# Designing a minibinder against MsrB

The target is peptide methionine sulfoxide reductase MsrB, an enzyme that repairs oxidized methionine.

Target sequence: MQKVVKSNDEWRKALTPEQYEITRQKGTERPFSGKYYDWKEKGIYRCVGCGNPLFSSKTKYDSGSGWPSYYAPYSEESVSEASDNSHDMVRTEVMCQRCGAHLGHVFKDGPPPTGLRYCINSLALQFASANDKESG

The site is built mostly from target loops, around Thr28 to Phe32, Asp62 to Trp67, His87 and Asp109, beside strands carrying Met89, Arg91, Phe107 and Arg117.

Starting minibinder, 73 residues: QNENEPVIYRLRVPKKDMKEEALKIWDFIEKNLKPSEVKLQPLYDGEKRSFEISLSPANKYEKEAKKLGFERV

Co-folded model of the target and the binder:
């Protein structure tokens, strides 16, 4: 997989200030404020910075947390993880594997089949709807 | 002494109140804290819900956290 590397100035030009704060400065959006926490459409959630497919609507579920929640990433190339033990909290940071964007965290309190809850900022995501060539 | 050492607090929340409580907590965070001073996470244990908040420096914000109903872990 080809990585995407940009300078901070390049990211500031490519992203809104709010997107930059979330993805490049490890911010967290206000719960229940993001575009996708209650989004139900079928499709793929891509990295807002580089377009890497991160999550499928097929793994999205309503956790009630106020952030978009998924029980699995889109593929093995979607995300990377790092331990985050700062502030005496045991958390696992989730990042876009392609460009290193901060996405959120993963917890082990999620539903079957994985038992995982990827708790992701809407501002890190850009939704791409499934193809419309199918008729219902 | 250890002003940079974080302290963890927990607030138990009825499931039906999760949204209202989350918004109150975030209002407090946005008005009073920098991102580096706080981490917040919701916790799930079956039907039970709670929030954990880590504060650094703890002493500066403990009174306000307790007003919100947080208890030191």
């Amino acid at each position: 997989m080809q990585k995407v590397v940009k300078s901070n100035d390049e990211w500031r030009k490519a992203l809104t200030p709010e997107q930059y704060e979330i993805t490049r400065q490890k911010g967290t959006e206000r719960p229940f404020s993001g575009k996708y926490y209650d989004w139900k459409e079928k499709g793929i959630y891509r990295c807002v910075g580089c377009g890497n497919p991160l999550f499928s609507s097929k793994t999205k579920y309503d956790s009630g947390s106020g952030w978009p929640s998924y029980y699995a990433p889109y593929s093995e190339e979607s995300v990377s993880e790092a331990s985050d033990n700062s502030h005496d909290m045991v958390r696992t940071e989730v990042m876009c594997q392609r460009c290193g964007a901060h996405l959120g965290h993963v917890f082990k309190d999620g539903p079957p089949p994985t038992g995982l809850r990827y708790c992701i900022n809407s501002l890190a995501l850009q939704f791409a709807s499934a193809n419309d060539k199918e008729s219902g | 002494q250890n002003e940079n050492e974080p302290v963890i607090y927990r607030l138990r929340v009825p499931k039906k109140d999760m949204k209202e409580e989350a918004l109150k907590i975030w209002d407090f965070i946005e008005k009073n804290l920098k991102p580096s001073e706080v981490k917040l996470q919701p916790l799930y244990d079956g039907e039970k819900r709670s929030f954990e908040i880590s504060l650094s420096p703890a002493n500066k914000y403990e009174k306000e956290a307790k007003k919100l109903g947080f208890e030191r872990v």

All structures and binding outcomes here are computational estimates, and none has been measured. Edits are to the binder, and each design is compared with the incumbent, the best so far. The first incumbent has no reliable docked position.

## 1. E30D and Q41L

Glu30 sits in the binder's first helix and Gln41 in its second strand, neither with assignable contacts. The variant is predicted to behave as a compromised binder. It also fails to dock reliably, so no contact explains the loss.

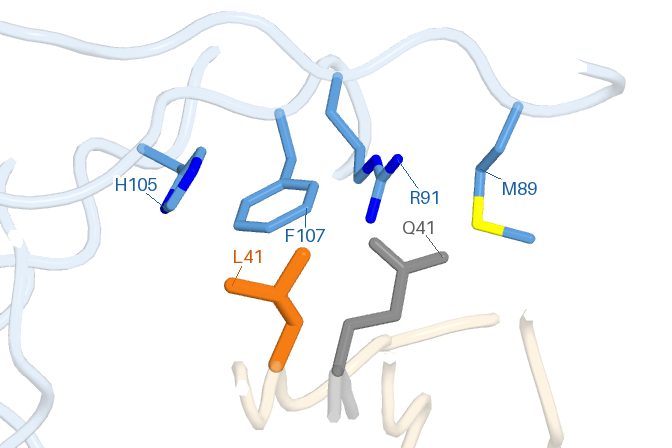
Q41L near target Met89, Arg91, His105 and Phe107, with the old side chain gray, the new one orange and the target blue. Dashes in these pictures mark polar contacts in a single prediction; the text goes by what most predictions agree on, which may be fewer bonds.

## 2. E30M and Y44W

Binder Glu30 loses its charge and Tyr44, in the second strand, gains a larger ring; their original contacts are unknown. The modelled bond with the target is weaker than in the incumbent. Placement remains uncertain, and neither edit can be singled out.

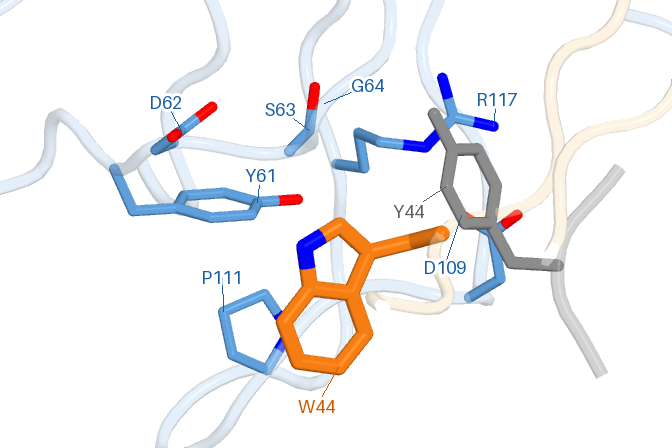
Y44W near target Tyr61 to Gly64, Asp109, Pro111 and Arg117.

## 3. P42V and G46K

Binder Pro42 lies in the second strand and Gly46 in a loop, both still without defined partners. What the pair produces is tighter predicted binding, and both edits carry forward.

Val42 makes a backbone hydrogen bond to target Arg117, while Lys46 finds no lasting contact. Replacing proline restores a backbone NH and probably regularizes the strand, though a contribution from Lys46 cannot be excluded.

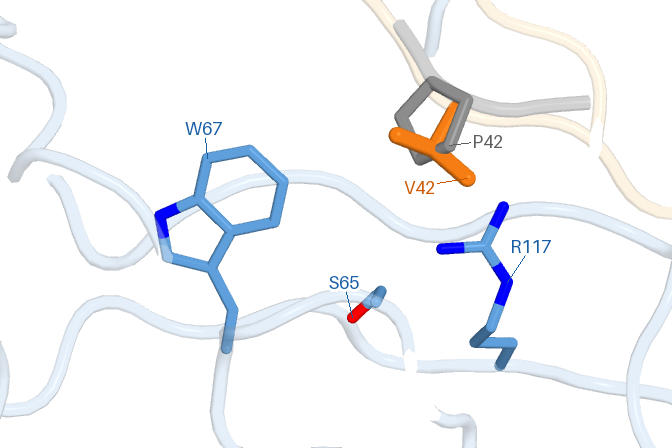
P42V near target Ser65, Trp67 and Arg117.

## 4. Q41Y and S56I

Binder Gln41 now rests against target Met89, Arg91 and Phe107, while Ser56, in the third strand, has no steady partner. The variant is predicted to behave as an improved binder, and becomes the incumbent.

Tyr41 lies against Met89 and Arg91, and Ile56 also reaches Met89. Elsewhere, binder Met18 gains target Phe32 and binder Phe51 gains Gly64 and Ser65, while several contacts with target His87 and Asp88 disappear. Added nonpolar surface around Met89 plausibly helps, but the credit belongs to the pair.

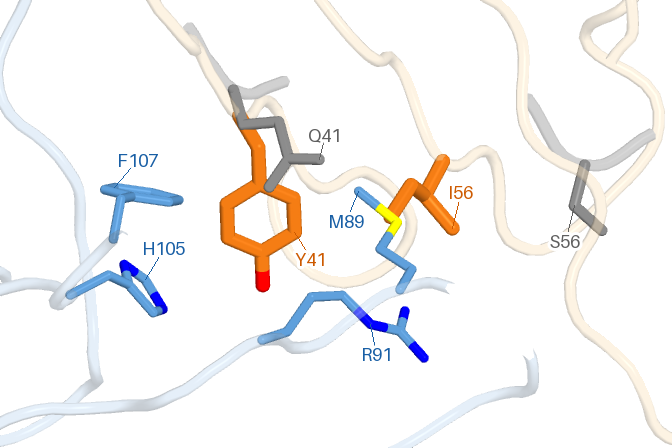
Q41Y and S56I near target Met89, Arg91, His105 and Phe107.

## 5. E5Y and L23M

Binder Glu5 is a loop residue clear of the target, and helical Leu23 packs against target Arg30 and Pro31. The computed bond is about as strong as in the incumbent, which stays.

Tyr5 only grazes target His87, and Met23 merely brushes leucine's partners. Binder Val42 picks up target Trp67, so small gains and losses may cancel.

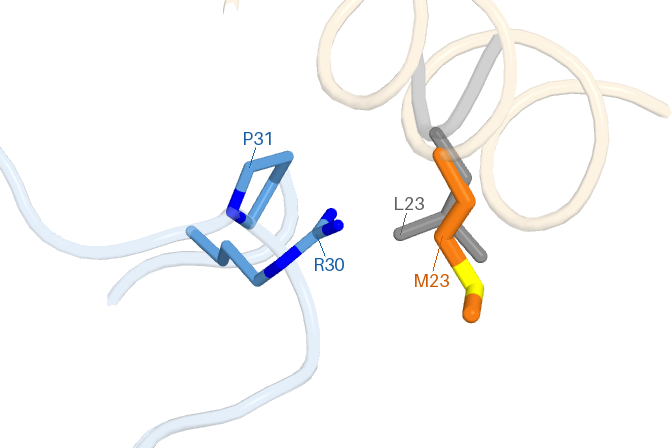
L23M near target Arg30 and Pro31.

## 6. L40F

Binder Leu40, in the second strand, makes no lasting contact with the target. What L40F produces is tighter predicted binding, and it is kept.

Phe40 packs against target Trp67. The larger, flat side chain apparently spans a gap that leucine leaves open, giving the indole an aromatic partner. Here the gain can be assigned to a single edit.

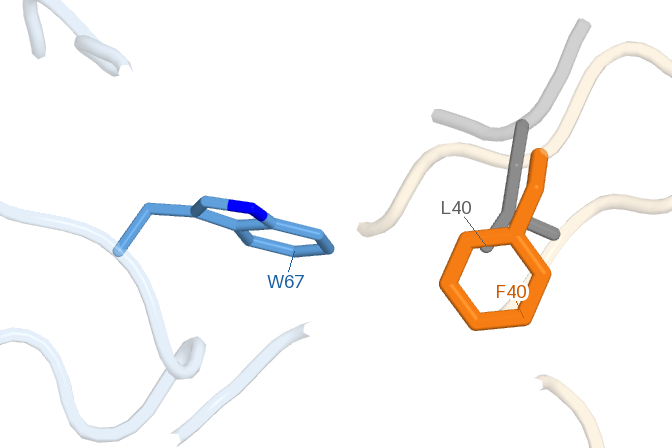
L40F near target Trp67.

## 7. M18V and V42Q

Binder Met18 reaches from the helix to target Phe32, and Val42 bonds through its backbone to Arg117. The variant is predicted to behave as a severely compromised binder.

The binder shifts position. Val18 loses Phe32 and only skims Gly64, while binder Phe51 leaves Gly64 and Ser65. Gln42 keeps the Arg117 bond and adds one to the backbone of target Ser65, and other new contacts appear. These seem a poor exchange for the lost packing, although either edit could drive the shift.

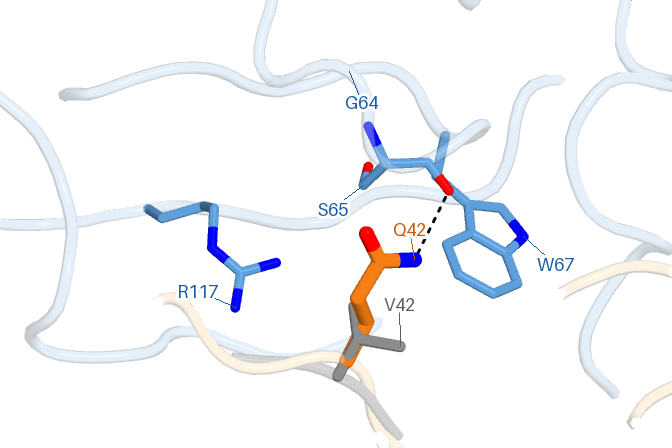
V42Q near target Gly64, Ser65, Trp67 and Arg117.

## 8. K19L and A22E

Binder Lys19 and Ala22, a helical turn apart, both press against target Phe32. The modelled bond is far weaker than in the incumbent.

The variant no longer docks reliably. Glutamate probably forces bulk and charge into a snug space beside the ring, but losing Lys19 may also matter.

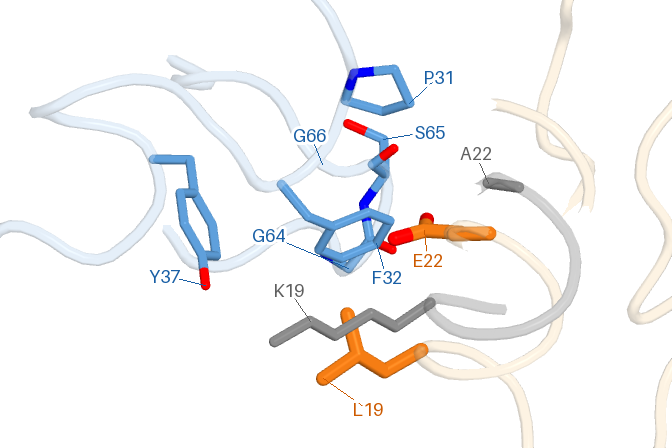
A22E and K19L laid onto the incumbent's pose, near target Pro31, Phe32, Tyr37 and Gly64 to Gly66.

## 9. D27Q and Y41W

Helical Asp27 of the binder forms a salt bridge with target Arg30, and Tyr41 lies against Arg91. What these edits produce is essentially unaltered predicted binding, so the incumbent stands.

Gln27 gives up the salt bridge, and binder Trp26 loses target Glu29. Trp41 spreads over target Val90, Arg91 and Phe107, and binder Lys39 reaches Arg91. The broader ring may offset the lost charge pair.

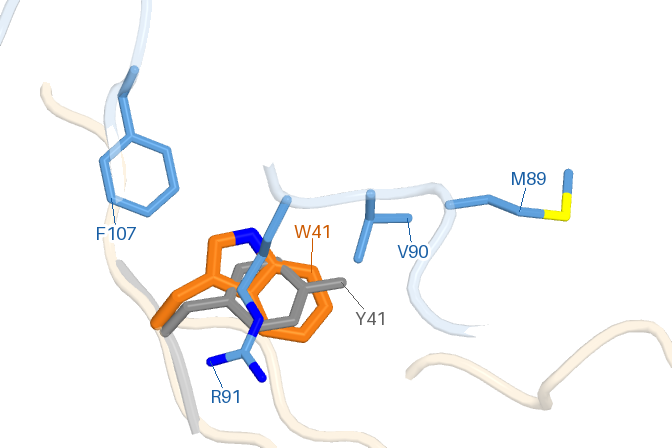
Y41W near target Met89, Val90, Arg91 and Phe107.

## 10. Y44R

Binder Tyr44 makes a backbone hydrogen bond to target Asp109. The variant is predicted to behave as a much poorer binder.

Arg44 keeps that bond, packs against Asp109 and adds a hydrogen bond to the backbone of target Ser63, so the contacts do not explain the drop. The tyrosine ring may support the strand in a way that a flexible, charged chain cannot.

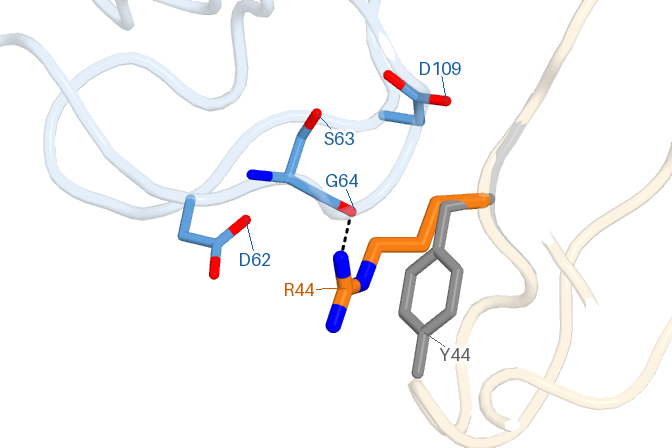
Y44R near target Asp62, Ser63, Gly64 and Asp109.

## 11. K19L and Y41E

Binder Lys19 touches target Phe32, and Tyr41 touches Arg91. In this variant the computed bond is far weaker than in the incumbent.

Reliable docking is lost. Glutamate might pair with Arg91, but offers little to the nonpolar Met89 and Phe107 nearby. K19L is shared with design 8, which also loses its placement, so it is suspect too, though never tested alone.

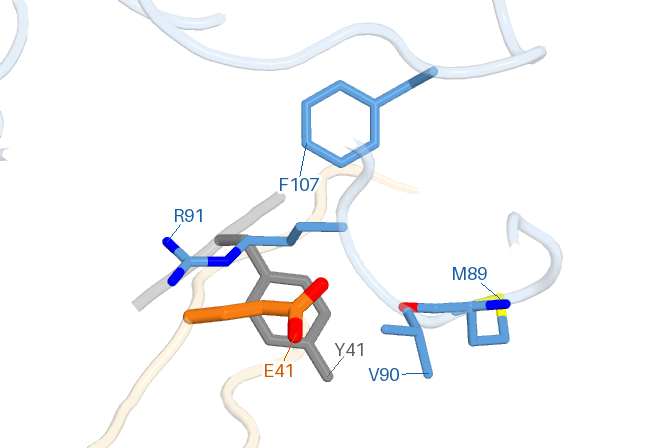
Y41E laid onto the incumbent's pose, near target Met89, Val90, Arg91 and Phe107.

## 12. P57V and N59G

Binder Pro57, in the third strand, and Asn59, in the following loop, have no steady target partners. What the pair produces is tighter predicted binding, and both edits carry forward.

Neither new residue engages the target. Elsewhere, binder Glu30 gains a salt bridge with target Arg30, binder Trp26 loses target Glu29, and binder Lys39 approaches the like-charged Arg91. The benefit is presumably indirect, perhaps from a relaxed backbone that seats the helix differently.

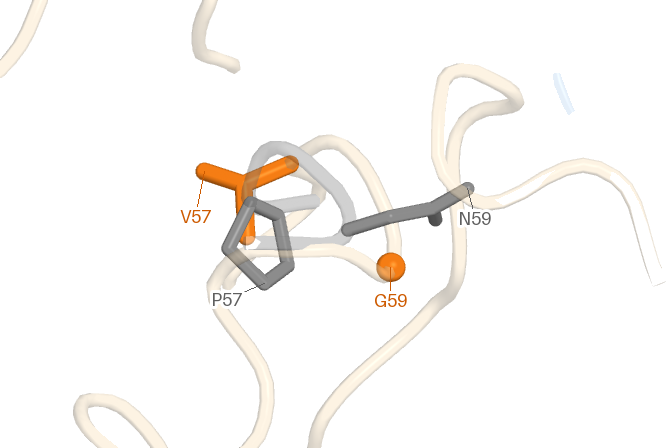
P57V and N59G, with no target residue close enough to draw.

## 13. K15E

Binder Lys15, early in the helix, lightly touches target Asp62, Ser63 and Gly64. The variant is predicted to behave as a compromised binder.

Glu15 loses even that touch. Reversing the charge likely turns a loose attraction to Asp62 into repulsion.

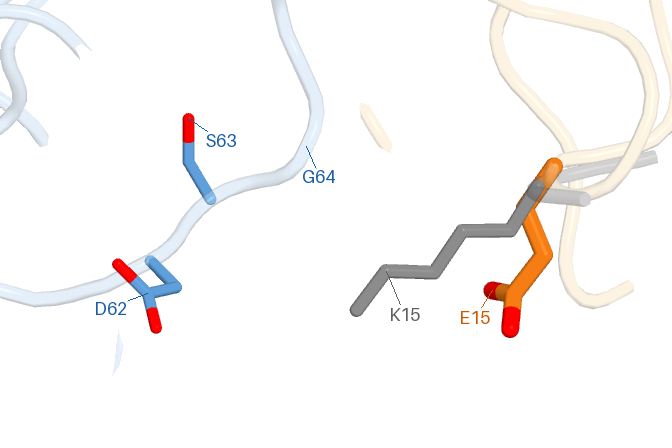
K15E near target Asp62, Ser63 and Gly64.

## 14. E52L

Binder Glu52 sits in the third strand without a lasting target contact. The modelled bond is about as strong as in the incumbent, which is retained.

Leu52 also stays clear of the target, so the added hydrophobicity seems to have nothing there to act on.

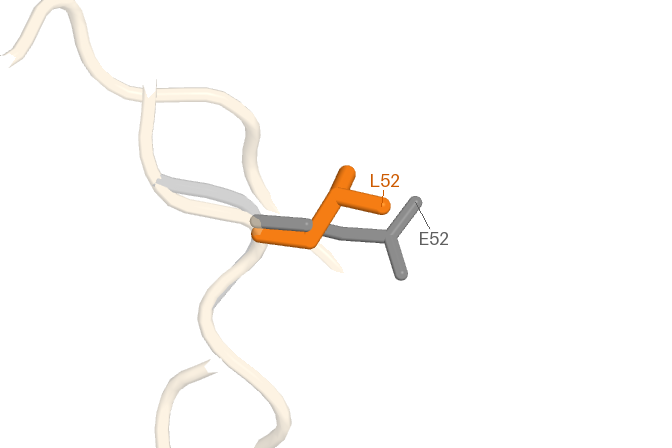
E52L, with no target residue close enough to draw.

## 15. E20K and L33I

Neither binder Glu20, in the helix, nor Leu33, in the loop after it, engages the target. What these edits produce is weaker predicted binding.

Both replacements remain out of contact, and binder Tyr41 even gains a hydrogen bond to target Arg91. The interface offers no explanation; altered charge or internal packing might be responsible.

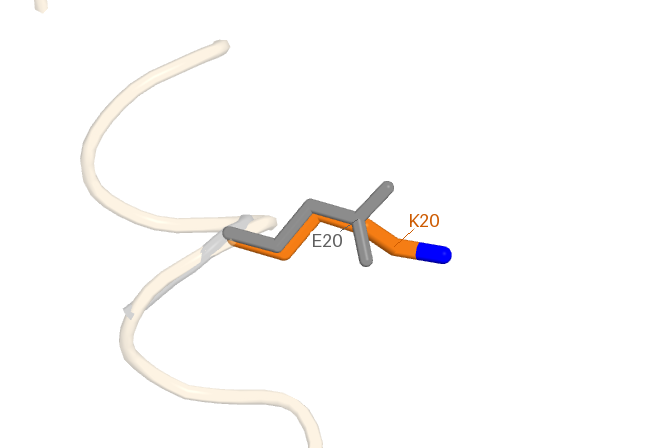
E20K, with no target residue close enough to draw.

## 16. K15E and Y41F

Binder Lys15 brushes the target's Asp62 loop, and Tyr41 packs against Met89, Arg91 and Phe107. The variant is predicted to behave as a binder roughly equivalent to the incumbent, and is not adopted.

Glu15 again loses contact, while Phe41 keeps all of tyrosine's partners. Since K15E alone is unfavorable, Y41F may compensate, suggesting that the ring matters more than its hydroxyl.

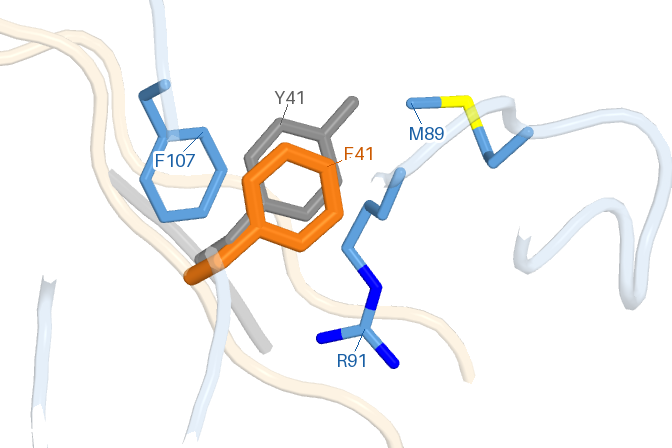
Y41F near target Met89, Arg91 and Phe107.

## What the predictions favor

The best overall is design 12, carrying L40F, Q41Y, P42V, G46K, S56I, P57V and N59G. It docks confidently and is predicted to bind far better than the start.

Final sequence: QNENEPVIYRLRVPKKDMKEEALKIWDFIEKNLKPSEVKFYVLYDKEKRSFEISLIVAGKYEKEAKKLGFERV

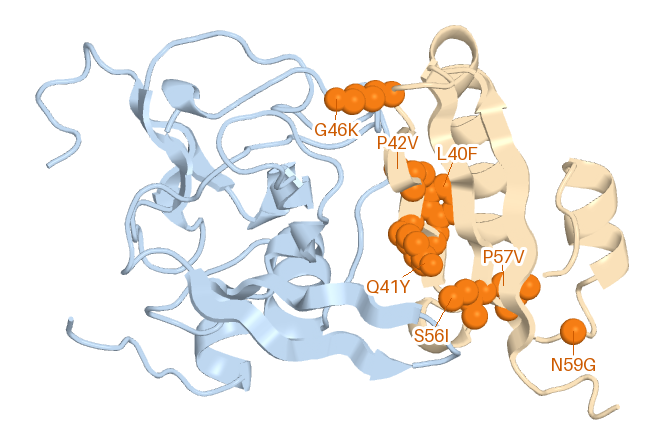
The final complex, with the target pale blue, the binder pale orange and the side chains that differ from the start as orange spheres.

Along the binder's second strand, the predictions favor phenylalanine at 40 against target Trp67, and an aromatic ring at 41 over Met89, Arg91 and Phe107. Val42 and Tyr44 supply backbone hydrogen bonds to target Arg117 and Asp109, with Leu43 against Phe107 between them. In the third strand, Phe51 covers target Gly64 and Ser65, and Ile56 ends up against His87.

On the helix, they favor keeping Met18, Lys19 and the small Ala22 around target Phe32. Leu23 and Trp26 pack against the target's Arg30 loop, with Trp26 also reaching Trp67, while binder Asp27 and Glu30 pair with that arginine.

They disfavor arginine at 44 and, with tyrosine at 41, glutamate at 15. Shortening Met18, replacing Lys19, glutamine at 42 and glutamate at 22 or 41 all warrant caution, though each appears only in paired edits. Extra hydrogen bonds alone do not assure better predicted binding here, and the safer course is to preserve the packing around the target's aromatic residues.